Designing a nanobody against a GINS subunit domain-containing protein

How does a binder grip a helical surface where greasy side chains lie among charged ones? It has to cover the hydrocarbon without stripping water from charges that then find no partner. This is the problem posed by the GINS subunit domain-containing protein of Candidatus Woesearchaeota. All structures and binding effects described here come from calculation, not experiment.

Target sequence: MTEDDIAKQMKGLIQKYSLPSFKDLDNEFEVGAVETPCSSLLSSVRNKMIERVGYFIKVLDDLLYRPDNSYANMHEVQGFSESERKSLFHLYKKLILLDRTSLELNLLLDEKQDADFIKRLFDVWQDVKPELLELVRKMKHVWENDETQDDTATYFT

Starting nanobody: QVQLQESGGGSVQPGGSLTLSCAASGYTDDIIIMGWFRQAPGKENEGVAAIGRLFGATTYADSVKGRFTISRDNAKDTVYLRMNSLKPEDTAIYYCASKELFPRRTREYDYWGQGTQVTVSS

Folding the sequences together gives this model.
Amino acid sequence: MTEDDIAKQMKGLIQKYSLPSFKDLDNEFEVGAVETPCSSLLSSVRNKMIERVGYFIKVLDDLLYRPDNSYANMHEVQGFSESERKSLFHLYKKLILLDRTSLELNLLLDEKQDADFIKRLFDVWQDVKPELLELVRKMKHVWENDETQDDTATYFT
Amino acid sequence: QVQLQESGGGSVQPGGSLTLSCAASGYTDDIIIMGWFRQAPGKENEGVAAIGRLFGATTYADSVKGRFTISRDNAKDTVYLRMNSLKPEDTAIYYCASKELFPRRTREYDYWGQGTQVTVSS
Repeated sequence: MTEDDIAKQMKGLIQKYSLPSFKDLDNEFEVGAVETPCSSLLSSVRNKMIERVGYFIKVLDDLLYRPDNSYANMHEVQGFSESERKSLFHLYKKLILLDRTSLELNLLLDEKQDADFIKRLFDVWQDVKPELLELVRKMKHVWENDETQDDTATYFT
Repeated sequence: QVQLQESGGGSVQPGGSLTLSCAASGYTDDIIIMGWFRQAPGKENEGVAAIGRLFGATTYADSVKGRFTISRDNAKDTVYLRMNSLKPEDTAIYYCASKELFPRRTREYDYWGQGTQVTVSS
């Protein structure tokens, strides 16, 4: 199924359920890359969208609960205050709820509920994405800034 | 469950500056965004500026970009709106608002302050 084919099939559903435009959905979640049979299109779109959520669940899980899985995680987590870690946990919990709601919908197979979820996820993402961008910028800044200090003795001694 | 209290409003001459404050109290853990809206006489409510509570992402209305700056002090659960180069068209009641991470309705702010008057006139 090509991206153009998906856009055509989505046109009626977007109109029926007042979904975000195909362009907006594709820009945020790459829904044009869905490969699906002719049935359950909204379920396939929902699952494609939740892949993006799942990626950031993994990022947060590593920072909060598995910092020892890499030196980078250990170093980056030390750059977050207690208040910021609390905020990371609240975000993590809410993203988990979205993921588990999508799992429930995989079992229900209800087109209207899929449409309602797609609308809700798109709206939530508009609030969450700017905060995730700043989170990633802070993670980058930990490495660029090296605020712990320069220690030239560790390079060649 | 969240209470928002604005302060810092008043009268100022065109070109002047003013800083608004909004203190949040109650159960603030789920707030994702705090922001400012304004309503001029006879006009609809419009968004002015917003800031993310997690890592400080900001947005501004085009009409205030470069003149207004939103900032936060998370230790005090407070956001500030520094307004520079004020114009008569900035005259309005300014409302603080907050949005929780999972709003029940799309794109609506969940809690609102009582508003503070800003008047820009000679």

Numbering is sequential along each chain, not by an antibody scheme. Every change is made in the binder, and each round is compared with the parent, the best design so far.

1. What does F55L+F102L do, putting leucine in place of a ring in both CDR2 and CDR3? Result: predicted affinity is lower. In the parent, F55 lies against target F80, E84, L88, E131 and L135, and F102 against K94, L97, L98 and V124. The variant cannot be placed reliably, so lost hydrophobic coverage is only an inference.

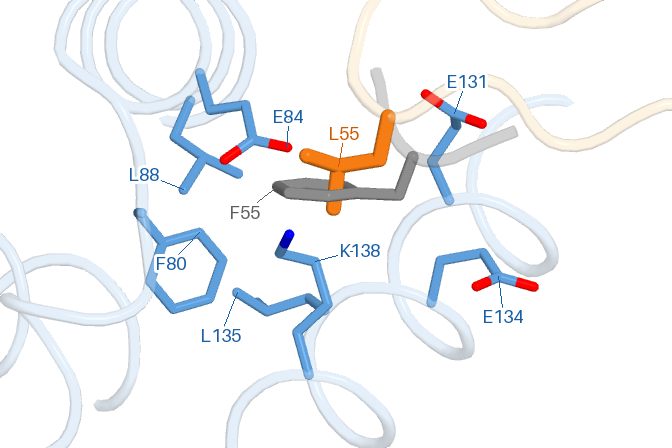
F55L near target F80, L88 and L135, with the old side chain gray, the new one orange and target residues blue. The close-ups each come from a single predicted structure, whose polar contacts are dashed; a bond that most other predictions lack is treated as absent in the text.

2. How does CDR2 respond to G52E+L54I? Result: the calculation disfavors the pair. Binder G52 grazes target E131, while L54 contacts S87, L91 and E131. No dependable complex emerges, but the new carboxylate might repel E131, or isoleucine's branching might fit poorly.

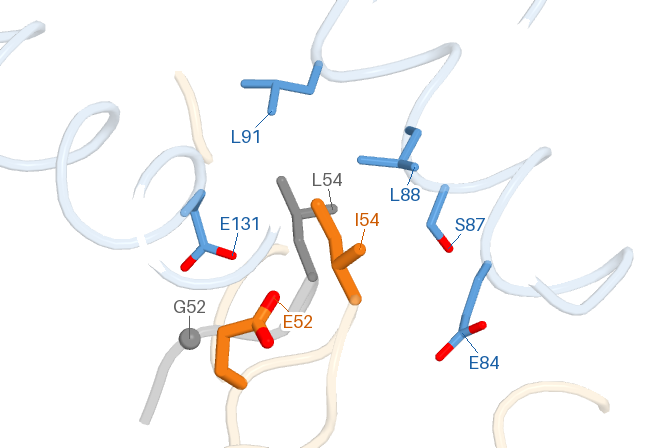
L54I and G52E with target S87, L91 and E131.

3. What about L54T+R107G, shrinking a side chain in each of CDR2 and CDR3? Result: this is expected to reduce affinity. The binder gives up a leucine against target L91 and the salt bridge from R107 to target D123. With the new binding geometry uncertain, either could matter.

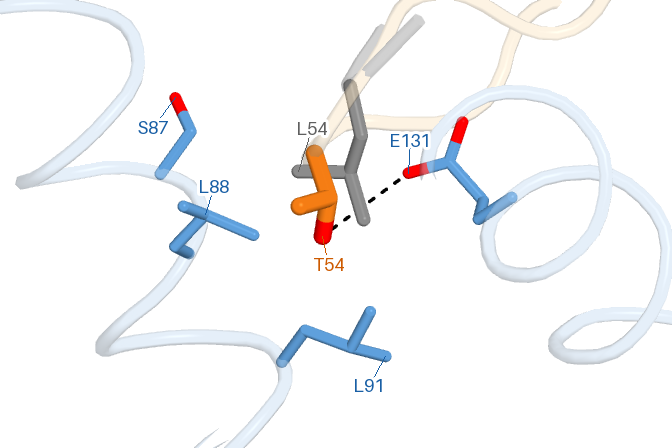
L54T with target S87, L88, L91 and E131.

4. What happens when A57E+T106E adds an acid to both CDR2 and CDR3? Result: predicted affinity falls. Binder A57 rests on target P130 and hydrogen-bonds through its backbone to E131, while T106 touches D123. Repulsion between acids is plausible, though there is no trustworthy model of this variant.

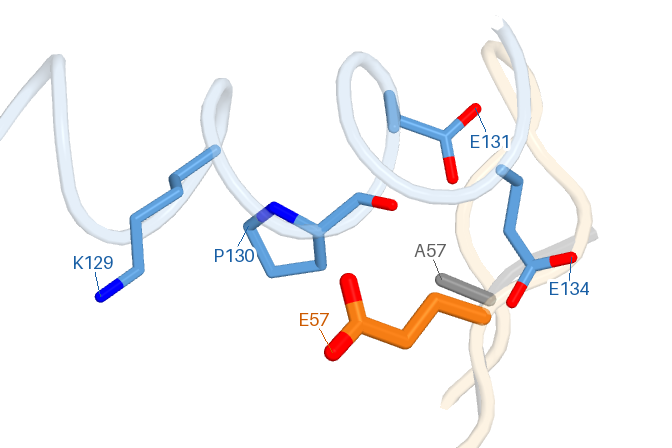
A57E overlaid on the parent's pose, near target P130, E131 and E134.

5. How does the extra bulk of G52I+T106Y fare in those same loops? Result: it is disfavored by the calculation, and the starting design remains the parent. Small binder residues beside target E131 and D123 become much larger. Crowding is one possible cause, but the variant's placement is unresolved.

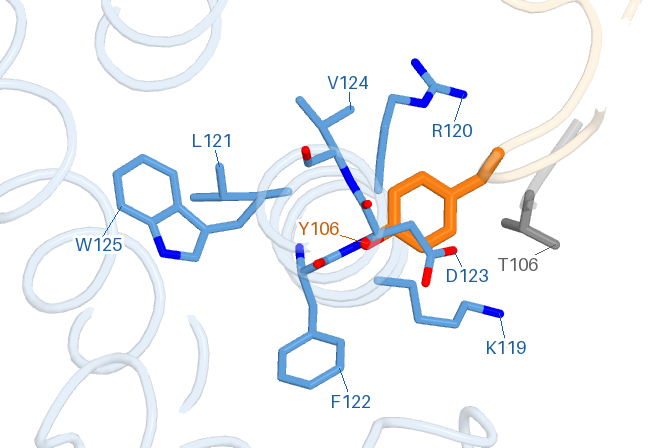
T106Y overlaid on the parent's pose, near target K119, R120 and D123.

6. What follows from F55M+T106L, two aliphatic replacements? Result: predicted affinity is higher, and both carry forward. Binder M55 keeps target L88, E131 and L135, leaves F80 and E84, and reaches E134. L106 extends beyond target D123 to K119 and R120, probably using their hydrocarbon stems. Binder P103 and R107 also gain backbone hydrogen bonds to target R120 and D123, respectively. The credit belongs to the pair.

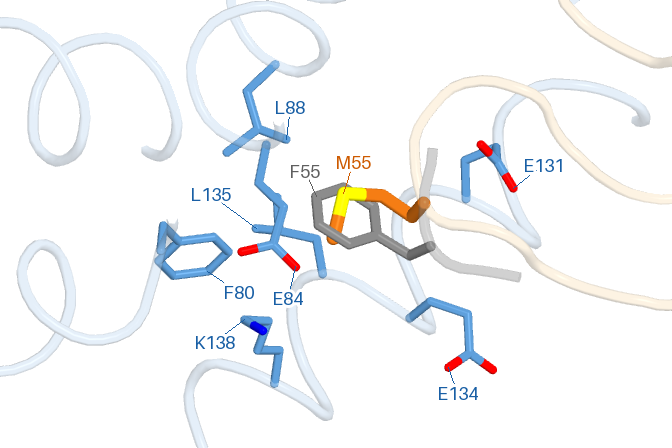
F55M with target F80, L88, E134 and L135.

7. What do the aromatic rings of L54Y+L106F bring? Result: predicted affinity is about the same, so the parent stays. Y54 trades target S87 for H90. F106 loses target R120, as does the hydrogen bond from binder P103, while binder F102 gains contact with it. These exchanges may simply cancel.

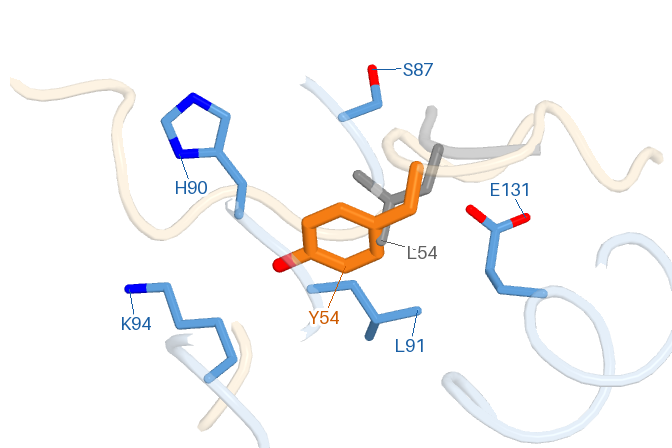
L54Y with target S87, H90 and L91.

8. How about I33L+K99S, in CDR1 and CDR3? Result: the calculation strongly disfavors it. Both original residues touch target D127, and K99 forms salt bridges with D123 and D127. Serine has neither lysine's reach nor its charge, a likely cost, although no reliable structure confirms it.

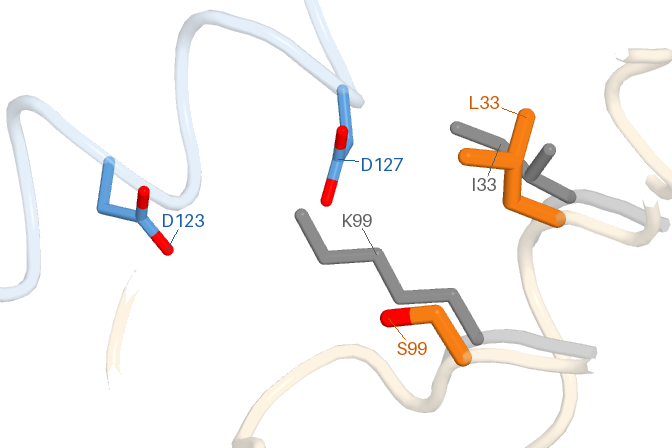
K99S and I33L with target D123 and D127.

9. What does CDR2 make of G52R+M55Y? Result: predicted affinity is much lower. Arginine might seem a natural partner for nearby target E131, but it needs far more room than glycine. Tyrosine replaces a flexible chain against target L88 and L135 with a rigid ring. Either might crowd the site; the modelling leaves the arrangement unsettled.

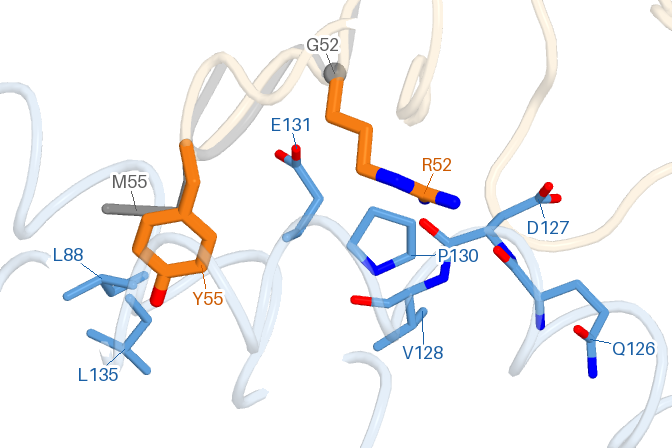
M55Y and G52R overlaid on the parent's pose, near target L88, E131 and L135.

10. What if G56P+P103V adds a proline to CDR2 and removes one from CDR3? Result: this is expected to reduce affinity sharply. Binder G56 brushes target E131, and the P103 backbone hydrogen-bonds to target R120. Proline restricts backbone angles, so both loops may change shape, a conjecture in the absence of a credible complex.

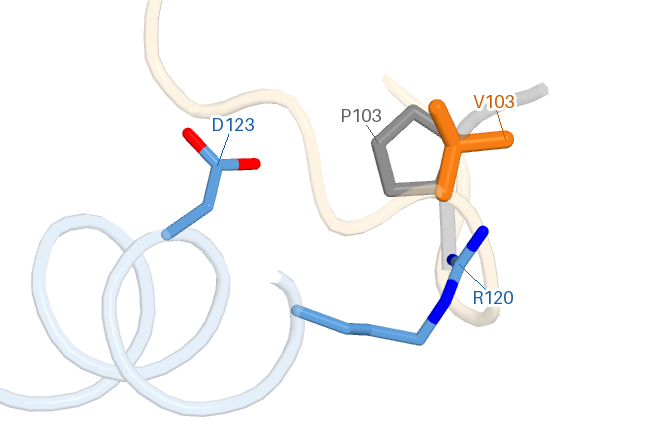
P103V overlaid on the parent's pose, near target R120 and D123.

11. How does I33N+L54T fare, making CDR1 and CDR2 more polar? Result: the calculation favors it, giving a new parent. N33 replaces packing against target D127 with a hydrogen bond, and T54 retains S87 and L91. Binder I32 gains target K94, and the G56 backbone bonds to E131. These gains apparently outweigh losing binder D30's salt bridge to K94, M55's contact with L135 and F102's with V124.

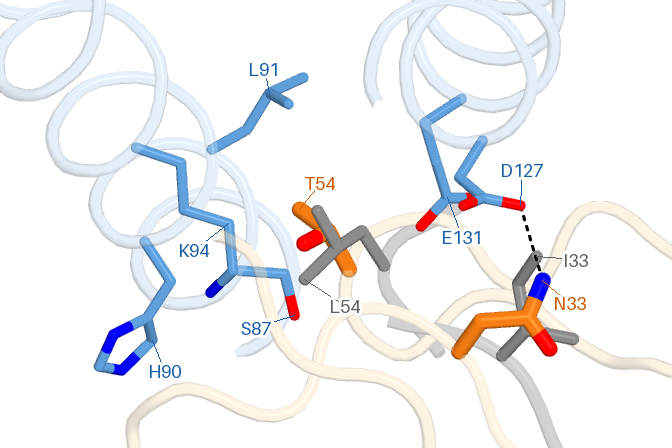
L54T and I33N with target S87, L91 and D127.

12. What comes of M55F+L106R, restoring a CDR2 ring and adding a CDR3 charge? Result: predicted affinity drops steeply. Binder M55 meets target L88, E131 and E134, while L106 lies against K119 and R120, which could repel an arginine. The variant has no clear docking arrangement, and the ring may share the blame.

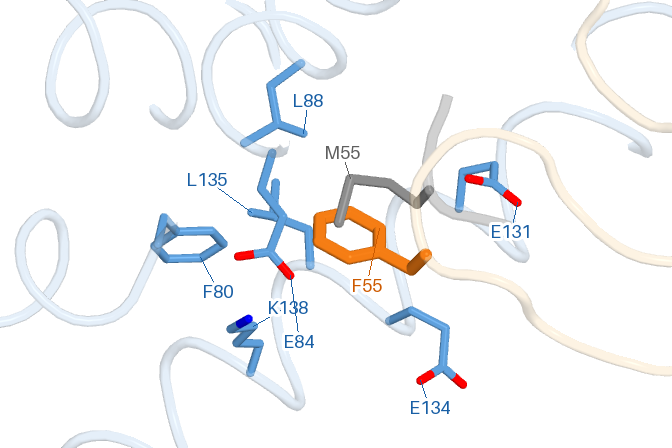
M55F with target F80, L88, E131 and L135.

13. What about I32F+R107G, enlarging a CDR1 side chain and deleting one in CDR3? Result: this is expected to enhance affinity, and both are kept. F32 leaves target K94 and covers L91, D127, V128 and E131. G107 preserves the hydrogen bond to D123, which needs only backbone. Binder T54 gains L88 and E131 and M55 regains L135, though K99 loses its D123 salt bridge. Both changes from round 3 are now in the parent, suggesting that context matters.

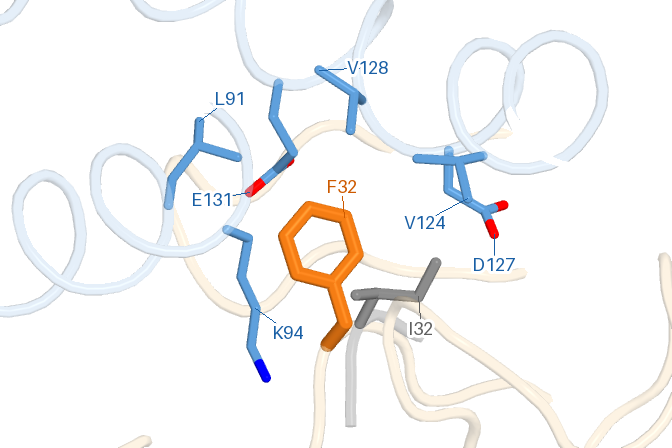
I32F with target L91, D127, V128 and E131.

14. How is A57Q+L101Y received in CDR2 and CDR3? Result: it is heavily disfavored by the calculation. Binder A57 sits against target P130 and E131, and L101 against K94, V124 and V128. Glutamine may be too long, or tyrosine may bury an unpaired hydroxyl; the model is too uncertain to say.

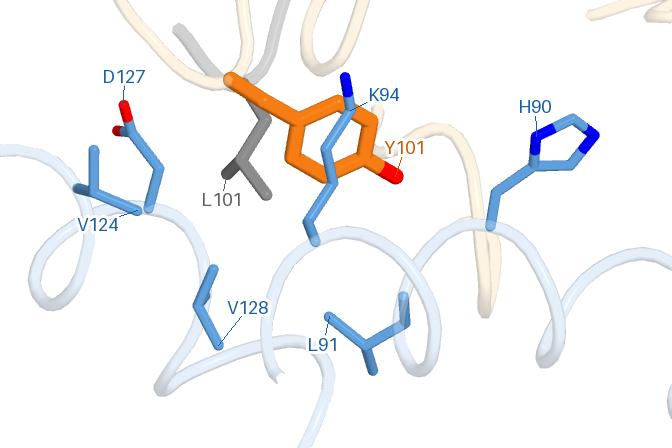
L101Y with target K94, V124 and V128.

15. And K99T+L101Y, both in CDR3? Result: predicted affinity is again far lower, with no convincing binding mode. Threonine cannot keep K99's salt bridge to target D127. Suspicion also falls on L101Y, shared with the previous round, but it is not tested alone.

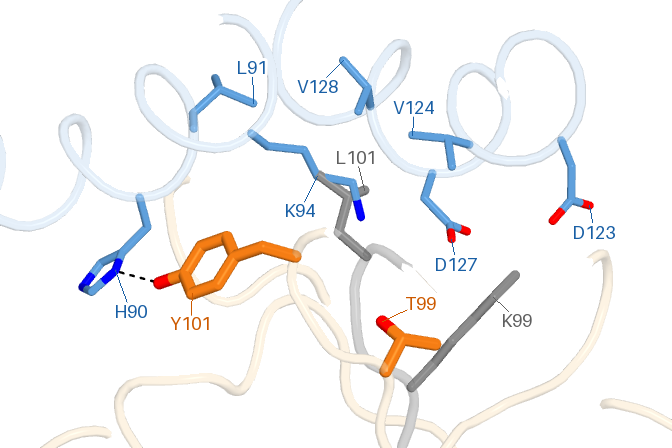
L101Y and K99T with target V124, D127 and V128.

16. What does N33I+L101F do in CDR1 and CDR3? Result: predicted affinity rises, and this becomes the parent. F101 keeps target K94, V124 and V128 and adds L91 and L98, while I33 returns to packing against D127. Binder D30 recovers its K94 salt bridge, and F102 trades target V124 for L97. A ring can evidently fit at 101, so any trouble with tyrosine may lie in its hydroxyl.

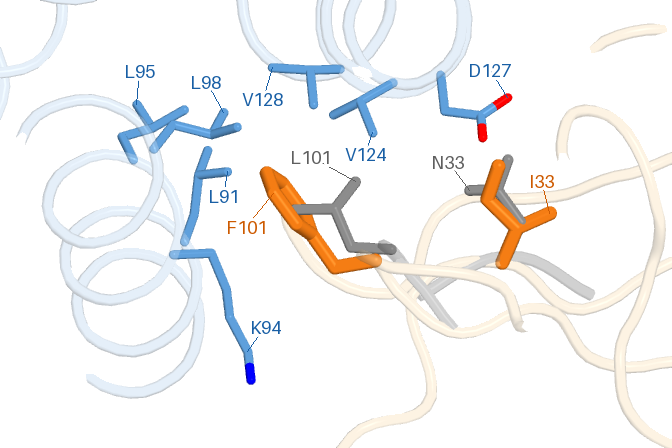
L101F and N33I with target L91, L98, V124 and D127.

17. Where does F32I+M55Q, in CDR1 and CDR2, lead? Result: it is expected to reduce affinity greatly. The binder loses the ring over target L91 and V128, and a polar amide replaces the methionine that spans L88, E131, E134, L135 and K138. Poorer hydrophobic burial is a reasonable guess, as the new contacts cannot be established.

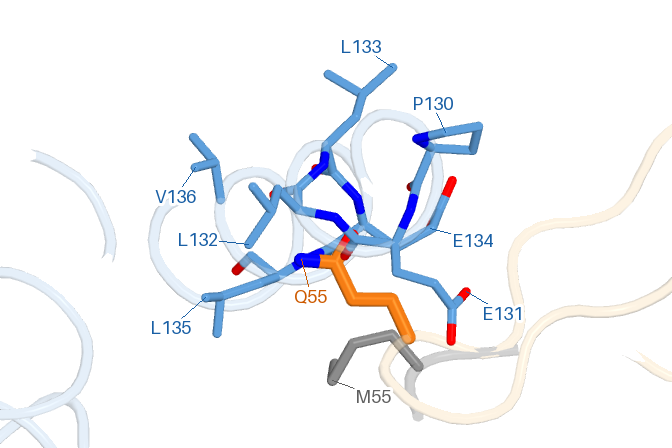
M55Q overlaid on the parent's pose, near target E131, E134 and L135.

18. What is the effect of T54L+L106V, lengthening a CDR2 side chain and shortening one in CDR3? Result: the calculation disfavors it, and the parent stands. L54 loses packing against target L88 and E131, and V106 no longer reaches K119. Binder F32 and F101 both lose L91, and F102 loses K94. The restored salt bridge from binder K99 to target D123 seems insufficient to offset this loosening.

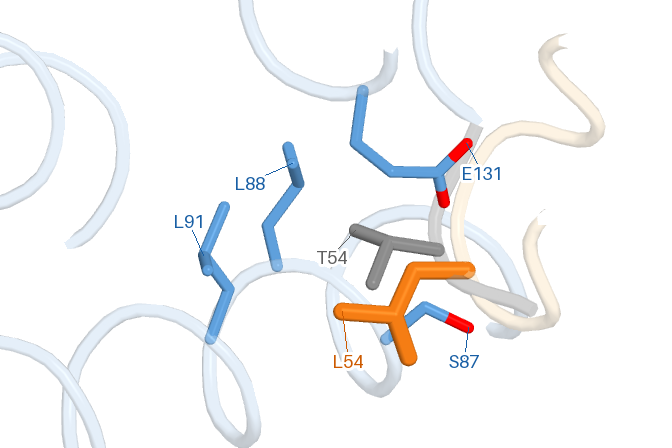
T54L with target S87, L88, L91 and E131.

The best design is therefore that of round 16, carrying I32F+L54T+F55M+L101F+T106L+R107G. Its complex is modelled with confidence, and its predicted affinity is far higher than that of the start.

Final nanobody: QVQLQESGGGSVQPGGSLTLSCAASGYTDDIFIMGWFRQAPGKENEGVAAIGRTMGATTYADSVKGRFTISRDNAKDTVYLRMNSLKPEDTAIYYCASKEFFPRRLGEYDYWGQGTQVTVSS

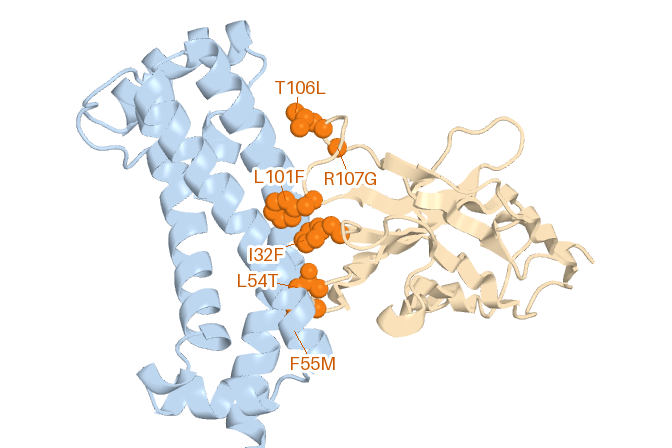
The final complex, with the target pale blue, the binder pale orange and side chains that differ from the start as orange spheres.

So what does this target want? The predictions favor hydrophobic cover for its leucines and valines: binder F32 and F101 over target L91 and V128, F102 over L97 and L98, and flexible M55 over L88 and L135. In this setting they also favor compact threonine at binder position 54 and leucine at 106, along target K119 and R120. Position 33 accommodates either isoleucine or asparagine beside target D127.

Around that core, the favored design gives the charges partners. The backbone of binder residues 54 to 57 hydrogen-bonds to target E131, and that of G107 to D123. Binder K99 pairs with target D127, and binder D30 with target K94.

The predictions argue against bulk at binder positions 52 and 57, proline changes at 56 and 103, charge at 106, glutamine at 55, tyrosine at 55 or 101, and loss of lysine at 99. Because every round alters two residues, these single-position preferences remain inferences, and a change disfavored in one parent can be worth revisiting in another.